# Mutating a nanobody against a bacterial NTF2 family protein

A loop phenylalanine, touched by both the nanobody's framework and its CDR2, distinguished this site on the target, a bacterial nuclear transport factor 2 (NTF2) family protein.

Target sequence: MMQSNKEIAVSFLKDVSSGNVFEAYEKYASIEFKHHNLYYKGDLISLRNGMYESQQNFPHKILEVKQIIAEGDTVMTHSHVKLKQDDLGFILAHIFKIKDGKIIELWDFGQVIIENSPNENGPF

Starting nanobody: QVQLQESGGGLVQAGGSLRLSCAASERTSVNDFMGWFRQAPGREREFLAQISWDGTRIYYAESVKDRTTISRDNAKNTVYLEMNNLNADDTGIYFCAAAEGPFALGRAAFDYWGQGTQVTVSS

Residues are numbered sequentially along each chain, not by an antibody scheme. Besides that phenylalanine, F58, the target offered a helix bearing E53, the loop tyrosines Y39 and Y40, and strands carrying F90 and V112.

Every structure and binding effect here was computed, not measured. Each trial mutated the baseline, the best nanobody up to that point.

## Trial 1: L to N at position 105

In CDR3, L105 rested against target L83. With asparagine in place, predicted binding fell sharply, and leucine stayed. The variant could not be placed reliably on the target; a polar amide probably suited this hydrophobic spot poorly.

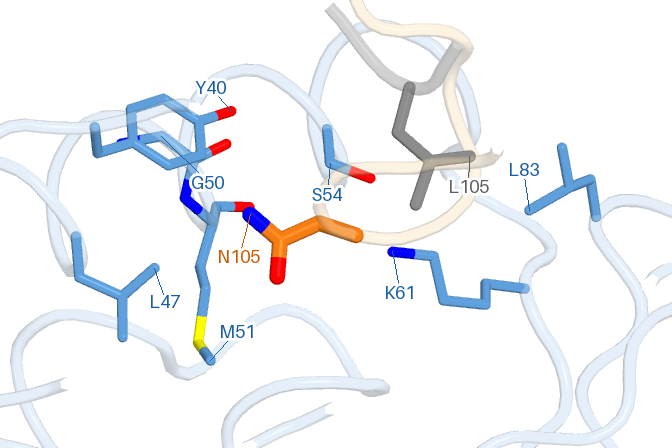
L to N at position 105, overlaid on the earlier pose, with the old side chain gray, the new one orange and target residues, including M51 and L83, blue. Here and below, any dashes link polar atoms that lie close in one sampled model; a bond that most other predictions lack is treated as absent in the text.

## Trial 2: G to T at position 106

G106 in CDR3 only grazed target E53 and N57. Following the mutation, the modelled complex showed improved binding, and T106 entered the baseline. Threonine hydrogen-bonded to target Y40 and lay against E53 and S54, while several contacts elsewhere rearranged. Its short, hydroxyl-bearing side chain likely filled space that glycine had left beside the helix.

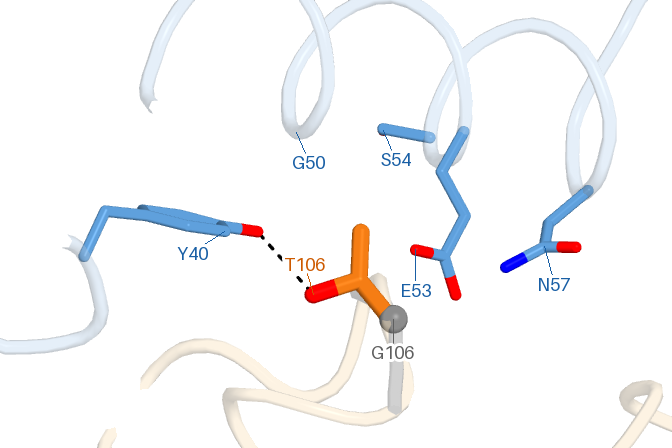
G to T at position 106, with target Y40, E53 and S54.

## Trial 3: Y to H at position 59

Y59 in CDR2 touched target F58, L83, K84 and D87, hydrogen-bonding to the last. Checked in silico, histidine looked like a downgrade and was dropped. It kept the D87 bond and reached target F90, but lost K84, as did the backbone of binder I58. The larger tyrosine may have held this target loop more snugly.

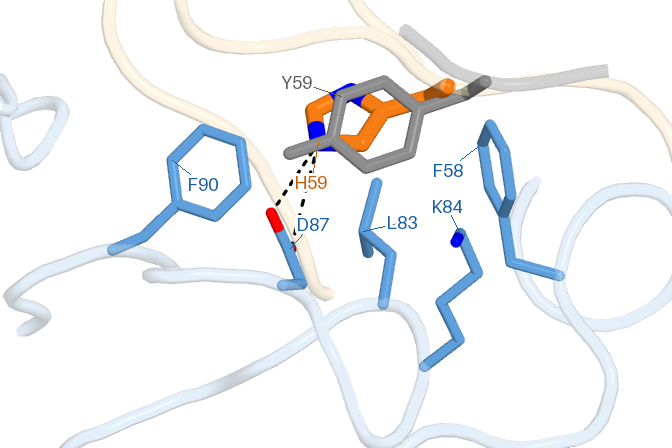
Y to H at position 59, with target F58, L83, K84 and D87.

## Trial 4: R to K at position 107

R107 in CDR3 lay against target E53, forming a salt bridge and a backbone hydrogen bond. Lysine was predicted to be beneficial for binding and was carried forward. Both bonds survived, and binder F103 and L105 gained contact with target F90, although some other contacts lapsed. The slimmer cation perhaps let CDR3 settle better.

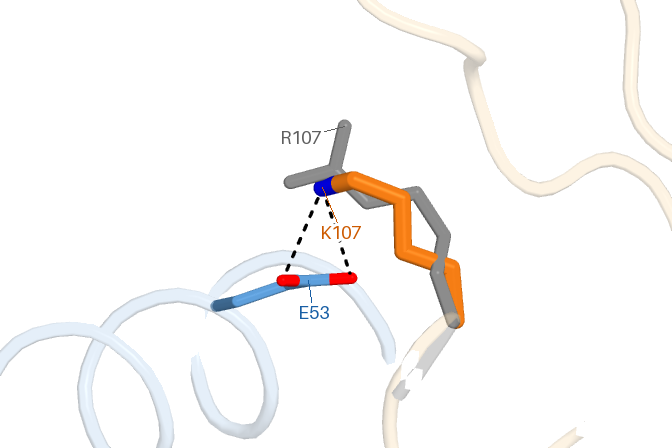
R to K at position 107, with target E53.

## Trial 5: N to M at position 31

N31 in CDR1 touched target V112. Our calculations indicated that methionine was neutral toward complex formation, so the baseline stood. It found no lasting partner, suggesting that the asparagine's contact had mattered little.

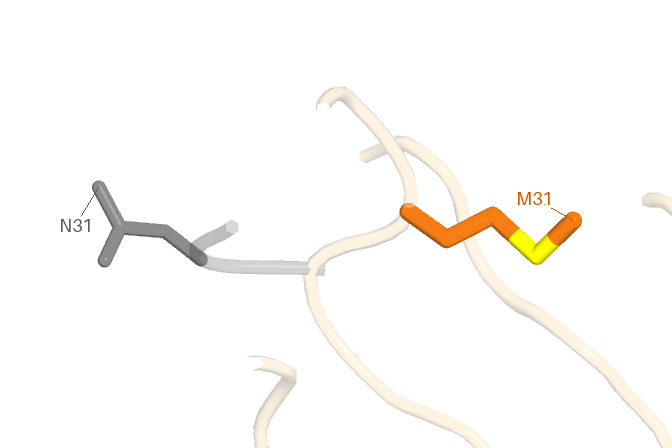
N to M at position 31, with the old binder overlaid on the new pose.

## Trial 6: I to W at position 58

I58 in CDR2 hydrogen-bonded through its backbone to target K84. With tryptophan, predicted binding held steady, and isoleucine remained. The bond persisted, as might be expected of an interaction made by the main chain.

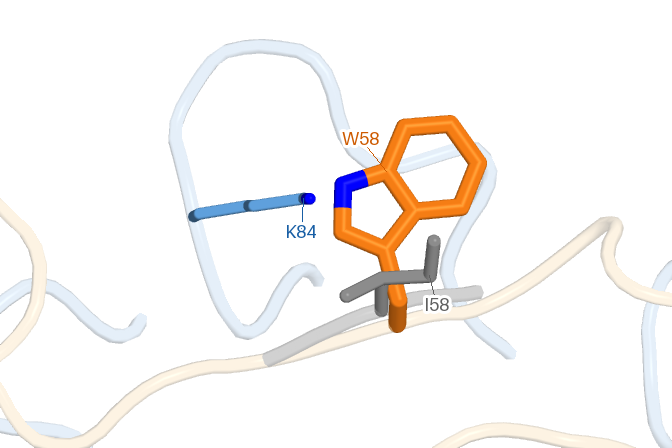
I to W at position 58, with target K84.

## Trial 7: A to M at position 108

A108 in CDR3 sat against target Y40. With methionine in place, computed binding fell steeply, and the mutation was discarded. M108 made no stable contact and the nanobody shifted, separating its P102 and F103 from target V112 and G110 while forming contacts elsewhere. The longer side chain apparently did not fit where alanine had.

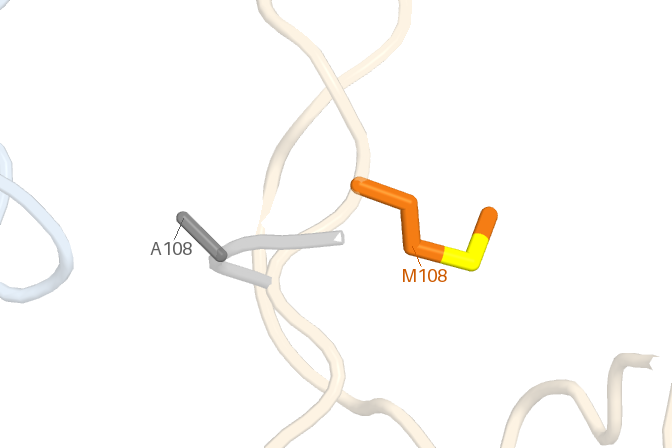
A to M at position 108, with the old binder overlaid on the new pose.

## Trial 8: A to Q at position 109

A109 in CDR3 contacted target Y39. Following the mutation, the complex showed stronger predicted binding, and Q109 joined the baseline. Glutamine had the same partner. It may have covered more of the tyrosine ring, but the contacts alone did not explain the gain.

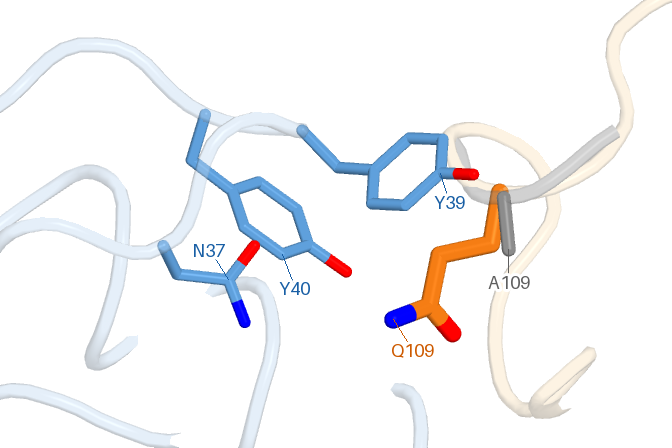
A to Q at position 109, with target N37, Y39 and Y40.

## Trial 9: F to L at position 103

F103 in CDR3 lay against target F90 and G110. In silico, leucine looked like a wash and was not adopted. It kept F90 but lost G110, while binder R57 gained contact with target V112. An aliphatic side chain seemed an adequate substitute for the ring.

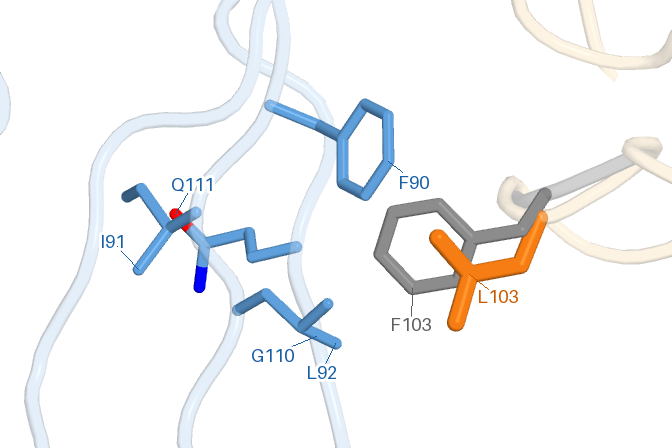
F to L at position 103, with target F90 and G110.

## Trial 10: G to N at position 101

G101 in CDR3 brushed target Y39. Applied to this binder, asparagine was predicted to be neutral, so glycine stayed. N101 met Y39 more fully, but the cost of partly burying an amide may have offset that.

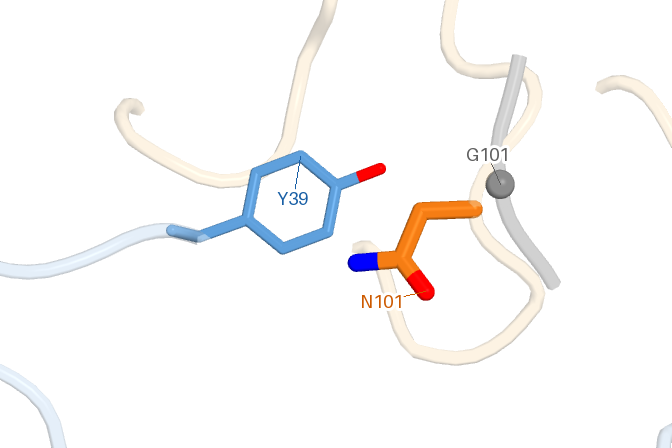
G to N at position 101, with target Y39.

## Trial 11: T to R at position 56

T56 in CDR2 scarcely reached target E115. Our calculations indicated that arginine neither favored nor disfavored the complex, leaving the baseline unchanged. R56 lay against E115 and formed a salt bridge, probably too exposed to water to add much.

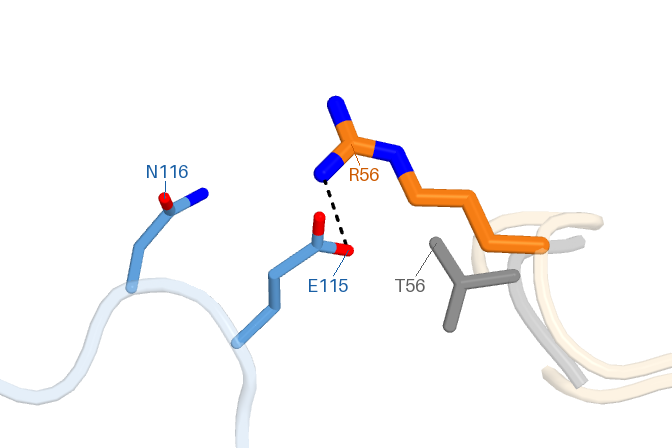
T to R at position 56, with target E115 and N116.

## Trial 12: A to W at position 108

Binder A108 still rested on target Y40. With tryptophan, modelled binding weakened, and alanine was retained. W108 kept Y40 and added a hydrogen bond to target E53, so the contacts did not explain the loss. Together with methionine, it suggested limited room, although size alone could not explain why methionine fared worse.

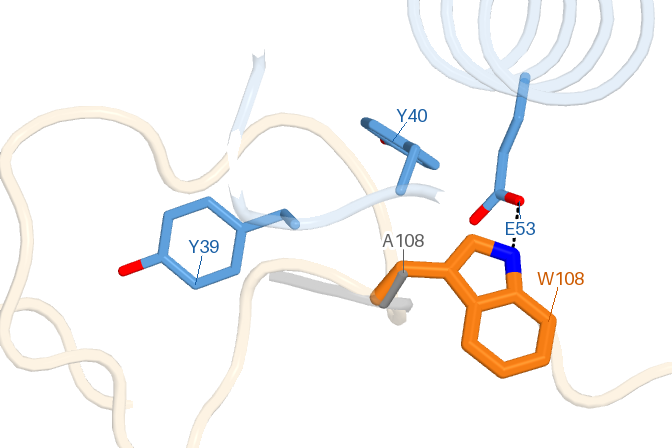
A to W at position 108, with target Y39, Y40 and E53.

## Trial 13: W to Y at position 53

W53 in CDR2 had no consistent contact with the target. With tyrosine in place, predicted binding stayed level, and the baseline stood. Tyrosine made none either, so the position probably lay outside the interface.

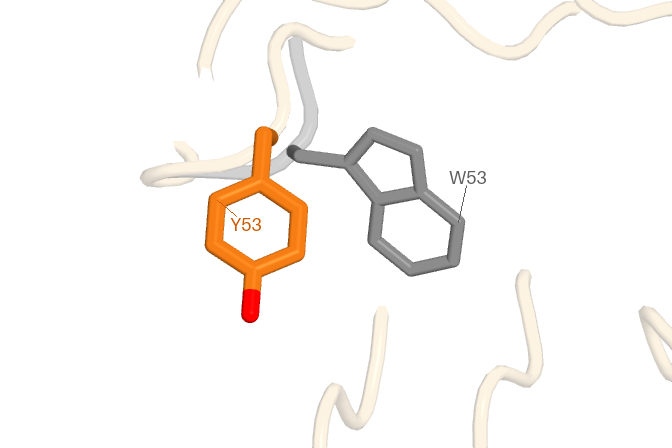
W to Y at position 53 of the nanobody.

## Trial 14: E to D at position 100

E100 in CDR3 lacked a steady target partner. Following the mutation, the computed complex showed essentially unchanged binding, and glutamate remained. Aspartate also stayed clear of the target and preserved the charge, which likely left little to change.

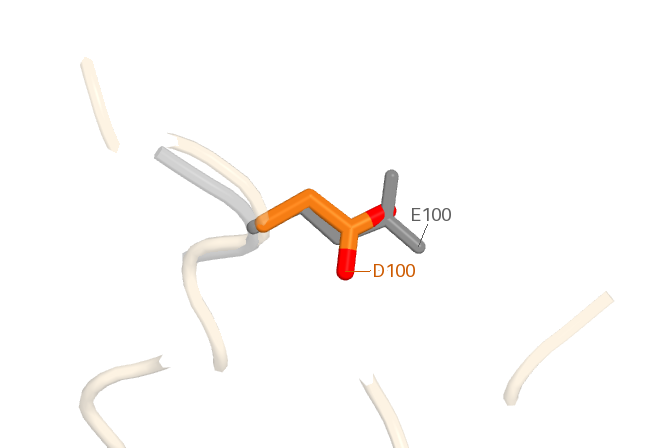
E to D at position 100 of the nanobody.

## Trial 15: N to S at position 31

In this baseline, binder N31 only skimmed target I114. Checked in silico, serine looked no better or worse and was set aside. Like methionine, it made no lasting contact, again suggesting a peripheral position.

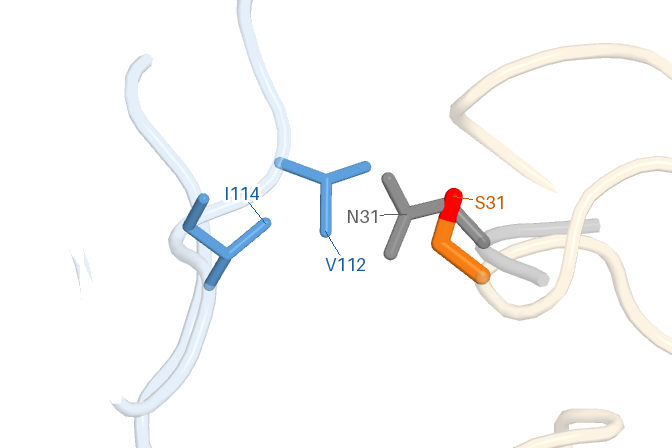
N to S at position 31, with target V112 and I114.

## Trial 16: T to Y at position 56

Binder T56 made only glancing contact with target E115. Tyrosine was predicted to be neutral for binding and was not kept. Its side chain rested on E115, and binder P102 reached target Q111, apparently without net benefit.

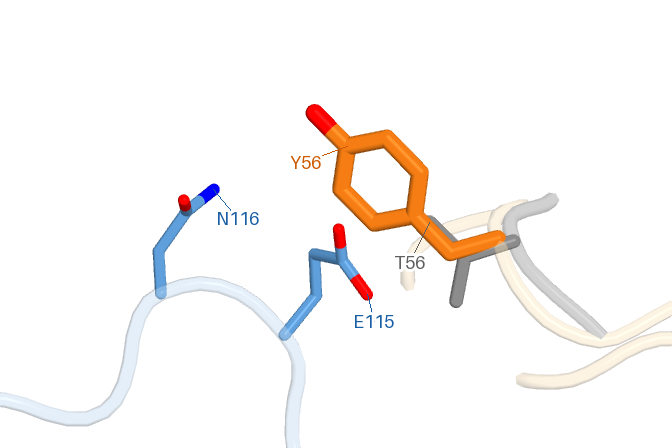
T to Y at position 56, with target E115 and N116.

## Trial 17: T to F at position 56

Binder T56 again began just within reach of target E115. Our calculations indicated that phenylalanine disfavored complex formation, so threonine stayed. F56 lay against E115, as tyrosine and arginine had. Those side chains and threonine all carry polar groups, so a wholly nonpolar ring may have been a poorer neighbor for the carboxylate.

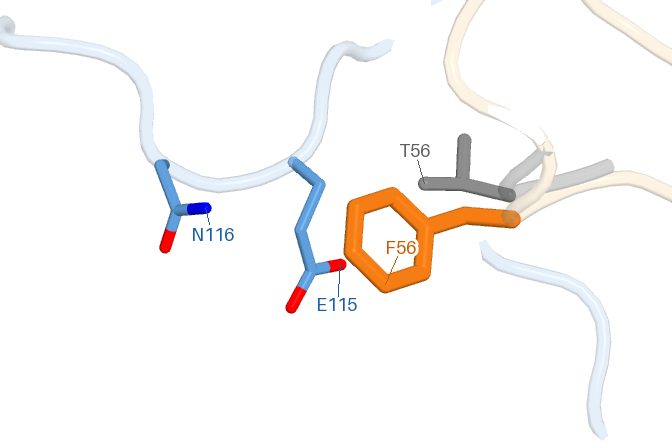
T to F at position 56, with target E115 and N116.

## The final design and what the target favored

The best design combined G to T at position 106, R to K at position 107 and A to Q at position 109. It was predicted to bind far better than the starting nanobody, with a confidently modelled interface.

Final nanobody: QVQLQESGGGLVQAGGSLRLSCAASERTSVNDFMGWFRQAPGREREFLAQISWDGTRIYYAESVKDRTTISRDNAKNTVYLEMNNLNADDTGIYFCAAAEGPFALTKAQFDYWGQGTQVTVSS

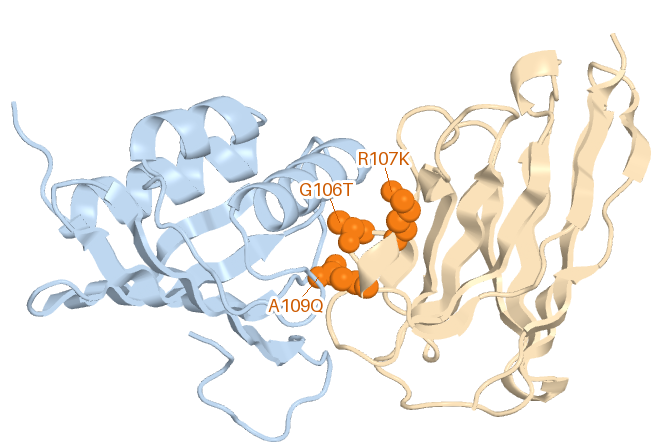
The final complex, with the target pale blue, the nanobody pale orange and the mutated side chains as orange spheres.

The predictions favored an interface built around nanobody positions 105 to 109. Hydrophobic leucine at 105 met target F58 and L83, while small, polar threonine at 106 fitted against the helix and bonded to Y40. Position 107 paired with target E53, lysine doing better than arginine. Alanine suited 108 against target Y40, and glutamine suited 109 against Y39.

Beyond that stretch, the models preferred tyrosine to histidine at 59, spanning target F58, L83, K84 and D87, and accepted either phenylalanine or leucine at 103 against F90. Binder F47, R57, E62 and P102 also made contacts but were never varied, and position 58 bonded through its backbone.

The predictions argued against a polar amide at 105, bulky side chains at 108 and a purely nonpolar ring at 56. They showed no benefit from the mutations tried at 31, 53, 58, 100 and 101, or from an added salt bridge to target E115.